# Mutating a nanobody against a bacterial UPF0033 protein

The target is a bacterial UPF0033 domain-containing protein.

Target sequence: MASDSEVDVGEMGCGELIITLMRAMKPLKTGQVLKVRALDPGAFADIPAWCKMRGYELLAVPGKGNNDRYYIKKR

Starting nanobody, numbered sequentially along the chain: QVQLVESGGGSVQAGGSLRLSCAASGSLSNFLALAWFRQAPGKGREGVAVIRRSTYYADAVKGRFTISQDNAKNTLYLQMNSLKPEDTAMYYCAASRIYHKNDPFLGLEAYDYWGQGTQVTVSS

In silico complex, binder last:
Amino acid sequence: MASDSEVDVGEMGCGELIITLMRAMKPLKTGQVLKVRALDPGAFADIPAWCKMRGYELLAVPGKGNNDRYYIKKR
Amino acid sequence: QVQLVESGGGSVQAGGSLRLSCAASGSLSNFLALAWFRQAPGKGREGVAVIRRSTYYADAVKGRFTISQDNAKNTLYLQMNSLKPEDTAMYYCAASRIYHKNDPFLGLEAYDYWGQGTQVTVSS
């Protein structure tokens, strides 16, 4: 899946994770996609919750063929 | 947190060469962008070279400077050849966990990790 920007948050969790995502998302325009590499197990709950709170579209989460990547579209 | 420390700066005559090193306290492979910036007296900090999947250079240094990295040593390098007096500046290494496809030099805000700088002085 194509993306306009990427961020590698590694094993960051909780607040540090979200703050880093906010900084990566800030310069993107509506319709652009952020690719996120996140290794912390809590990210699987935290990233979708954050997207819902912000109104971002969560295009993909880790699963088959996608070990640790989230794709988030800025709306 | 990863700490970055530059070395290799100094004074040279125009036409000379210097090799800057940036030692990291941890793995450089975790960053999506590694860069050298410079700041001349009275001027803003400007991008010189950045390495990601490909390398990118400021027009003023293309063909003269080469950025490289050695992940086994956690070290970023800047080879500077054919130095000119206008290359005189404090040189900083920087690292980012962020990459924007349409901005190869990323704005200064994207770099969370900075060294303290090493001075390069080029006399005529």

All structures and binding outcomes here are computed predictions, not measurements.

## Trial 1: L32N

The predicted effect of L32N on affinity is detrimental. In the binder's CDR1, Leu32 rests against the target strand formed by Glu6, Val7 and Asp8. Asparagine is similar in size but polar, and may cover that strand less well, though the variant cannot be placed reliably on the target. The starting design remains the running best.

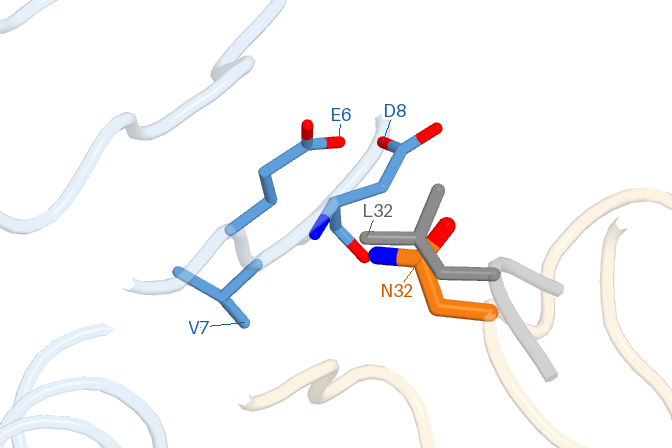
L32N beside target Glu6, Val7 and Asp8, with the old side chain gray, the new one orange and target residues blue. Only one of the repeated predictions is pictured each time, with dashes for its possible hydrogen bonds; a bond that most other predictions lack is treated as absent in the text.

## Trial 2: L32K and Y99K

Against the target, the variant with L32K and Y99K is predicted to perform far worse than the running best. The binder's Tyr99, in CDR3, lies against target Glu6 and hydrogen-bonds to it backbone to backbone. Lysines might seem suited to this acidic strand, yet no dependable complex emerges. Neither mutation can be blamed separately, and both are dropped.

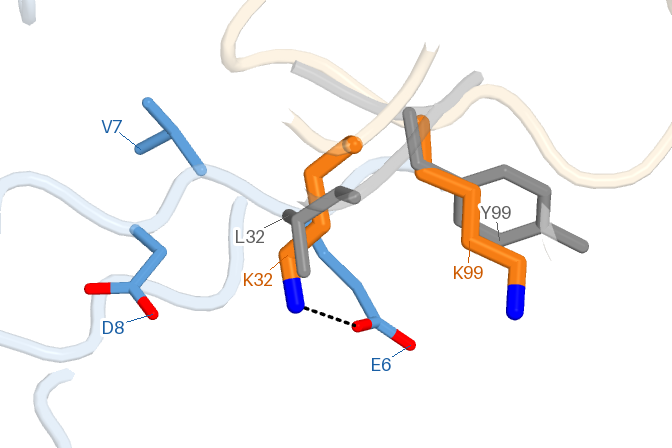
L32K and Y99K with target Glu6, Val7 and Asp8.

## Trial 3: L32S and D112N

The bottom line on L32S with D112N is much poorer predicted binding. Serine removes most of the binder's nonpolar bulk at position 32, while asparagine removes the charge behind a salt bridge from CDR3 Asp112 to target Arg23. Either could matter, and the variant's binding geometry is uncertain. Neither is kept.

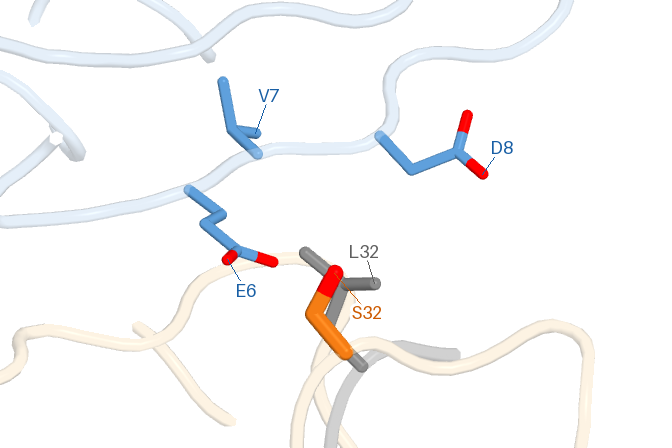
L32S with target Glu6, Val7 and Asp8.

## Trial 4: H100Y

For H100Y, the computed call is worse. The binder's His100, in CDR3, hydrogen-bonds to target Ser5 and nestles against Ser5 and Pro27. Tyrosine's larger ring may fit poorly there, although no trustworthy structure is available to check this. Histidine stays.

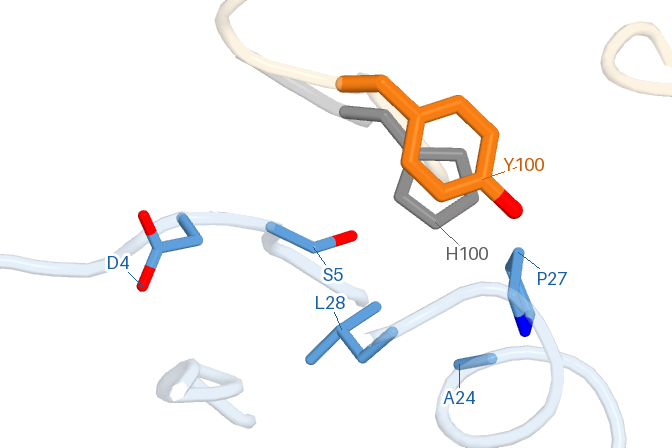
H100Y with target Asp4, Ser5, Ala24, Pro27 and Leu28.

## Trial 5: L32N and I98V

Introduce L32N with I98V and you get a large decline in predicted binding. The binder's Ile98, in CDR3, touches both Val7 on the target's strand and Arg23 and Ala24 on its helix. The variant has no well-defined placement. Since it fares worse than L32N alone, trimming a methyl group from Ile98 probably adds a packing cost. Both mutations are discarded.

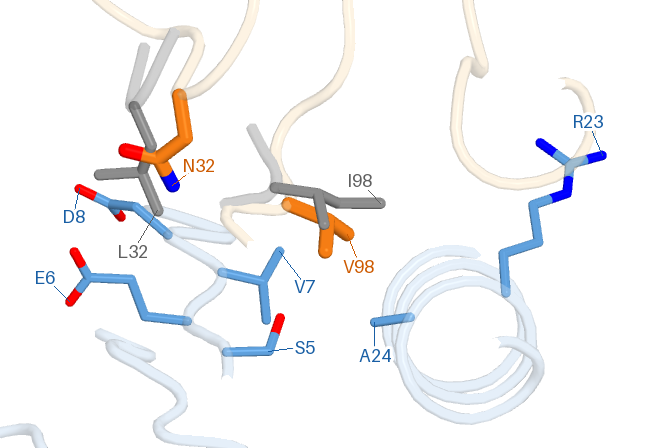
I98V and L32N with target Ser5 to Asp8, Arg23 and Ala24.

## Trial 6: D112Q

The D112Q variant of the binder roughly keeps its predicted affinity. Neutral glutamine gives up the salt bridge to target Arg23 but still leans against that residue, which suggests the charge is dispensable. With nothing gained, the starting design remains the running best.

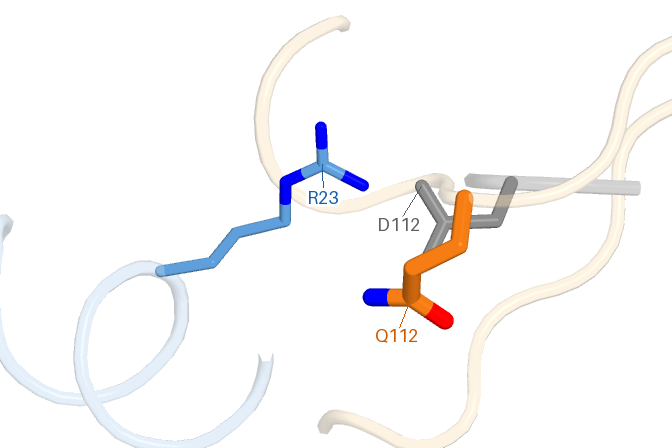
D112Q with target Arg23.

## Trial 7: Y99I

The expected effect of Y99I on affinity is beneficial. Like tyrosine, the binder's Ile99 touches target Glu6 and shares a backbone hydrogen bond with it, so the contacts do not explain the gain. Isoleucine's fully nonpolar side chain may suit the position better. This variant becomes the running best.

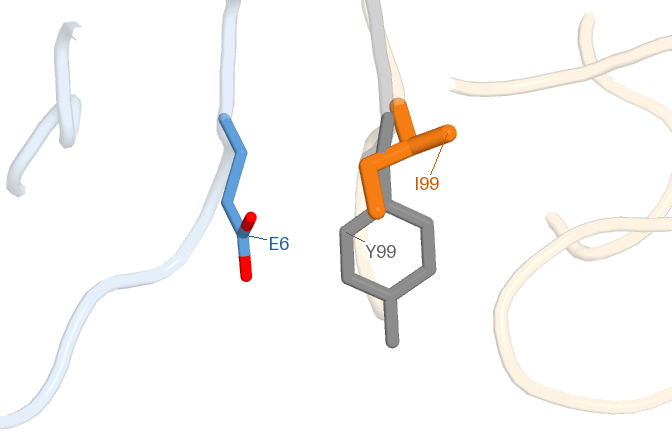
Y99I with target Glu6.

## Trial 8: I98Y and I99K

Against the target, the variant with I98Y and I99K is predicted to perform far worse than the running best. It finds no convincing binding arrangement. Tyrosine may crowd the space between target Val7 and the helix, while lysine puts a charge where a nonpolar residue has just helped. Their effects cannot be separated, and both isoleucines stay.

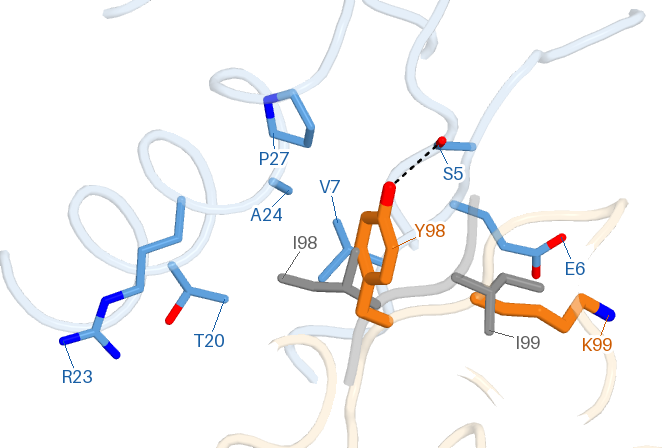
I98Y and I99K with target Ser5 to Val7, Thr20, Arg23, Ala24 and Pro27.

## Trial 9: H100N

The bottom line on H100N is poorer predicted binding. Asparagine only grazes target Asp4 and Ser5, losing histidine's hydrogen bond to Ser5 and its contact with Pro27. The binder's Ile98 also parts from target Arg23. Gains elsewhere, including a backbone hydrogen bond from binder Ile99 to target Ser5, apparently do not compensate, and the mutation is dropped.

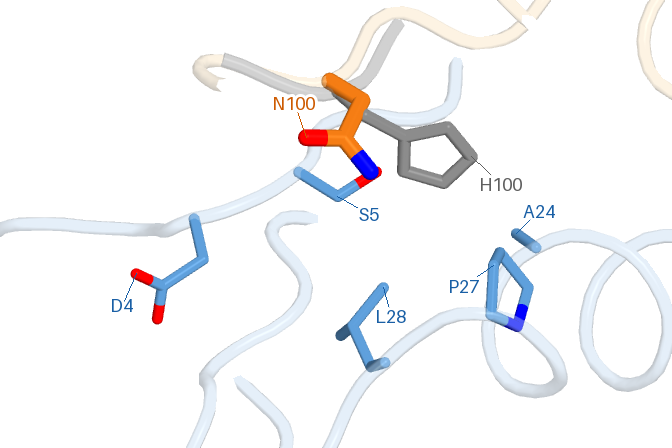
H100N with target Asp4, Ser5, Ala24, Pro27 and Leu28.

## Trial 10: F31L and I99F

For F31L with I99F, the computed call is better. Binder position 31, in CDR1, has no lasting target contact before or after. Phe99 keeps the backbone hydrogen bond to target Glu6 but no longer packs against it.

The new contacts arise elsewhere in the binder. Asn30 in CDR1 touches and hydrogen-bonds to target Asp8, and Arg52 in CDR2 forms a salt bridge with target Glu6. The mutations may help indirectly by repositioning the loops, though neither can be credited alone. Both are carried into the new running best.

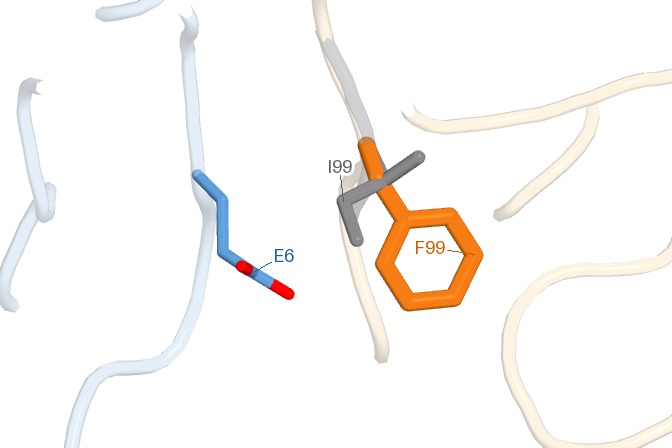
I99F with target Glu6.

## Trial 11: F99Y

Introduce F99Y and you get a decline in predicted binding. Tyrosine retains the backbone hydrogen bond and adds packing against target Glu6. However, binder His100 loses contact with target Ala24, binder Leu106 leaves target Pro27, and the backbone hydrogen bond between binder Glu109 and target Arg23 disappears. The added hydroxyl seems to unsettle CDR3 along the helix, so Phe99 stays.

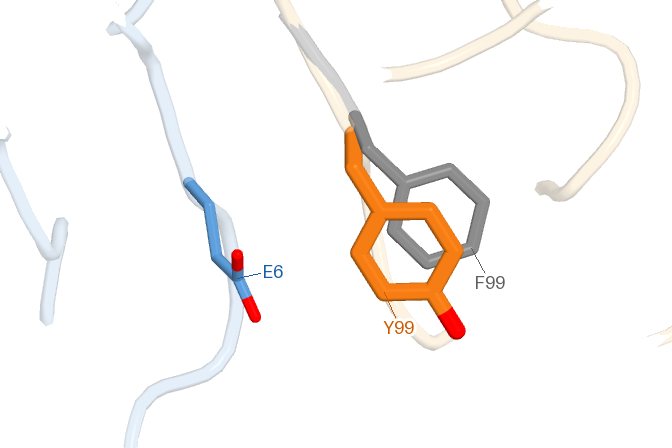
F99Y with target Glu6.

## Trial 12: F99R

The F99R variant of the binder loses a great deal of predicted affinity. Arginine keeps the backbone hydrogen bond and forms a salt bridge with target Glu6, but binder Arg52 loses its own bridge to that residue. Binder His100 and Leu106 also separate from target Ala24 and Pro27, respectively. The new charge pair may simply displace an existing one while disturbing the packing. It is not kept.

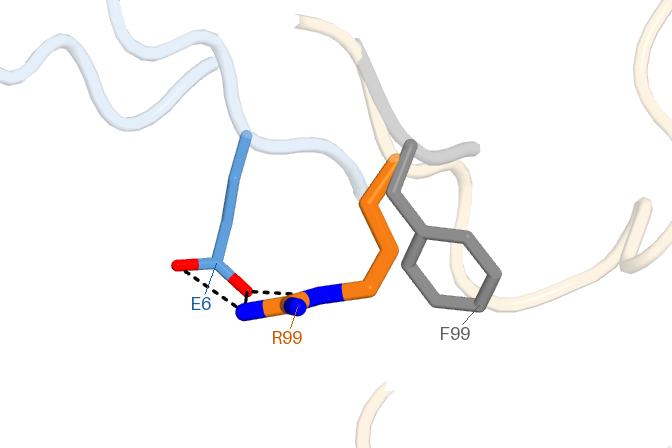
F99R with target Glu6.

## Trial 13: H100F

The predicted effect of H100F on affinity is strongly detrimental. In the running best, His100 fits against target Ser5, Ala24 and Pro27. Phenylalanine offers a ring but cannot make the side-chain hydrogen bond to Ser5, a plausible cause that the uncertain structure cannot confirm. Histidine is retained.

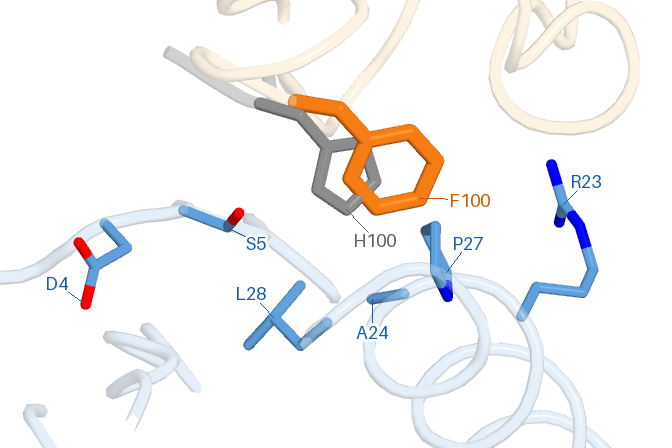
H100F laid onto the earlier design's pose, with target Asp4, Ser5, Arg23, Ala24, Pro27 and Leu28.

## Trial 14: R52Q and K101R

Against the target, the variant with R52Q and K101R is predicted to perform far worse than the running best. In CDR3, Arg101 preserves lysine's hydrogen bonds to the backbone of target Ser3 and Asp4, whereas binder Gln52 loses the salt bridge to target Glu6. Binder Phe99 now touches Glu6, but Leu106 leaves target Pro27. The missing bridge is the likelier cause, though it is not tested alone. Both mutations are dropped.

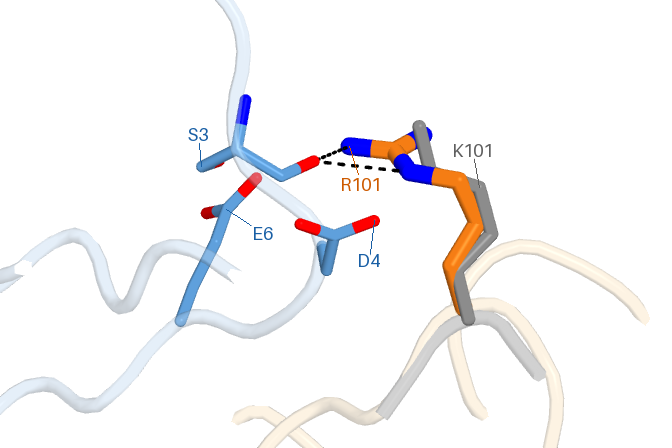
K101R with target Ser3, Asp4 and Glu6.

## Trial 15: L32H

The bottom line on L32H is much poorer predicted binding. Leucine covers target Glu6 through Asp8, while the histidine variant cannot be positioned with confidence. As with the other polar replacements here, the loss of an aliphatic surface may be responsible. The binder keeps Leu32.

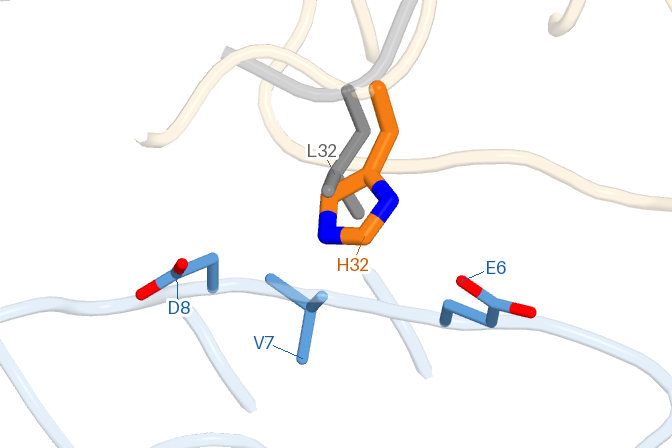
L32H with target Glu6, Val7 and Asp8.

## Trial 16: F99Y and H100S

For F99Y with H100S, the computed call is far worse. Binder Tyr99 still pairs with target Glu6, but the small Ser100 only brushes target Asp4 and Ser5. The binder also loses Arg52's salt bridge and Leu106's contact with target Pro27. The decline exceeds that of F99Y alone, suggesting that removing histidine adds to the damage. Neither is adopted.

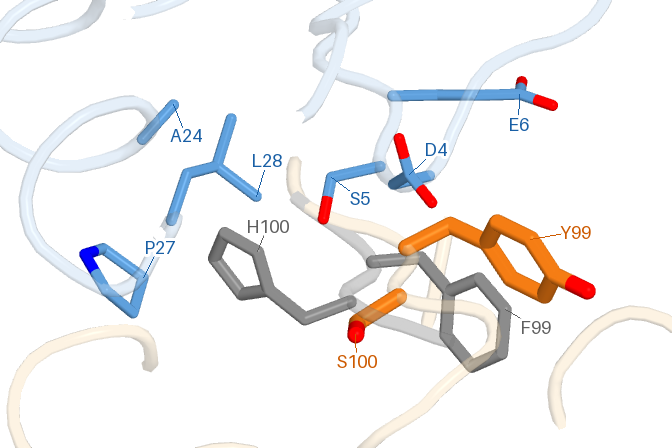
H100S and F99Y with target Asp4 to Glu6, Ala24, Pro27 and Leu28.

## Trial 17: N30Y and I98S

Introduce N30Y with I98S and you get a steep decline in predicted binding. Tyrosine replaces the binder amide that hydrogen-bonds to target Asp8, and serine removes the nonpolar bulk facing target Val7, Arg23 and Ala24. No reliable complex results, and either change could be responsible. The running best stands.

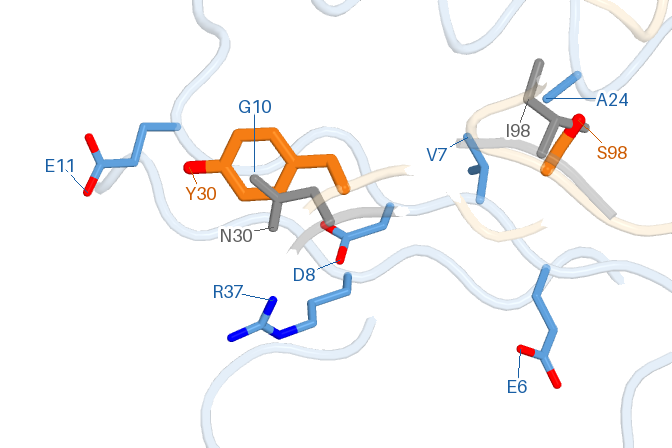
N30Y and I98S with target Glu6 to Asp8, Gly10, Glu11, Ala24 and Arg37.

## What this target wants from a binder

The overall best design comes from trial 10 and differs from the start by F31L and Y99F. It is predicted to bind far better than the starting nanobody, with moderate confidence in the modelled interface.

Final sequence: QVQLVESGGGSVQAGGSLRLSCAASGSLSNLLALAWFRQAPGKGREGVAVIRRSTYYADAVKGRFTISQDNAKNTLYLQMNSLKPEDTAMYYCAASRIFHKNDPFLGLEAYDYWGQGTQVTVSS

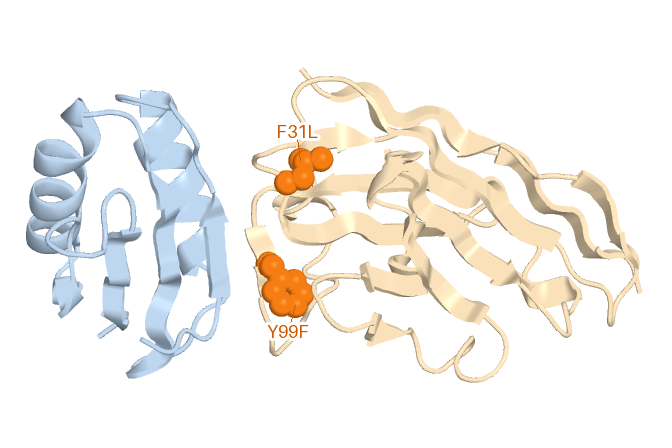
The final complex, with the target pale blue, the binder pale orange and the F31L and Y99F side chains as orange spheres.

The predictions favor a CDR3 that runs alongside the target's N-terminal stretch, with binder Arg97, Phe99 and Lys101 pairing backbone to backbone with target Asp8, Glu6 and Asp4. Between them, Ile98 supplies a branched nonpolar side chain where the target's strand meets its helix. His100 combines a compact ring with a hydrogen bond to target Ser5, and no tested replacement matches it. Position 99 does best with nonpolar isoleucine or phenylalanine, the latter alongside Leu31.

Around this core, the predictions favor aliphatic Leu32 over the strand and polar partners for its acidic residues: binder Asn30 for target Asp8, and binder Arg52 for target Glu6. Binder Arg53 also bridges to Glu6, although it sits near the like charge of target Lys35. The charge on binder Asp112 appears optional.

The changes to avoid are polar residues at binder position 32, a different size at 98, a hydroxyl or positive charge at 99, and the loss of histidine at 100. Several weaker variants also lose the contact between binder Leu106 and target Pro27, so any new interaction should be weighed against what it disturbs elsewhere.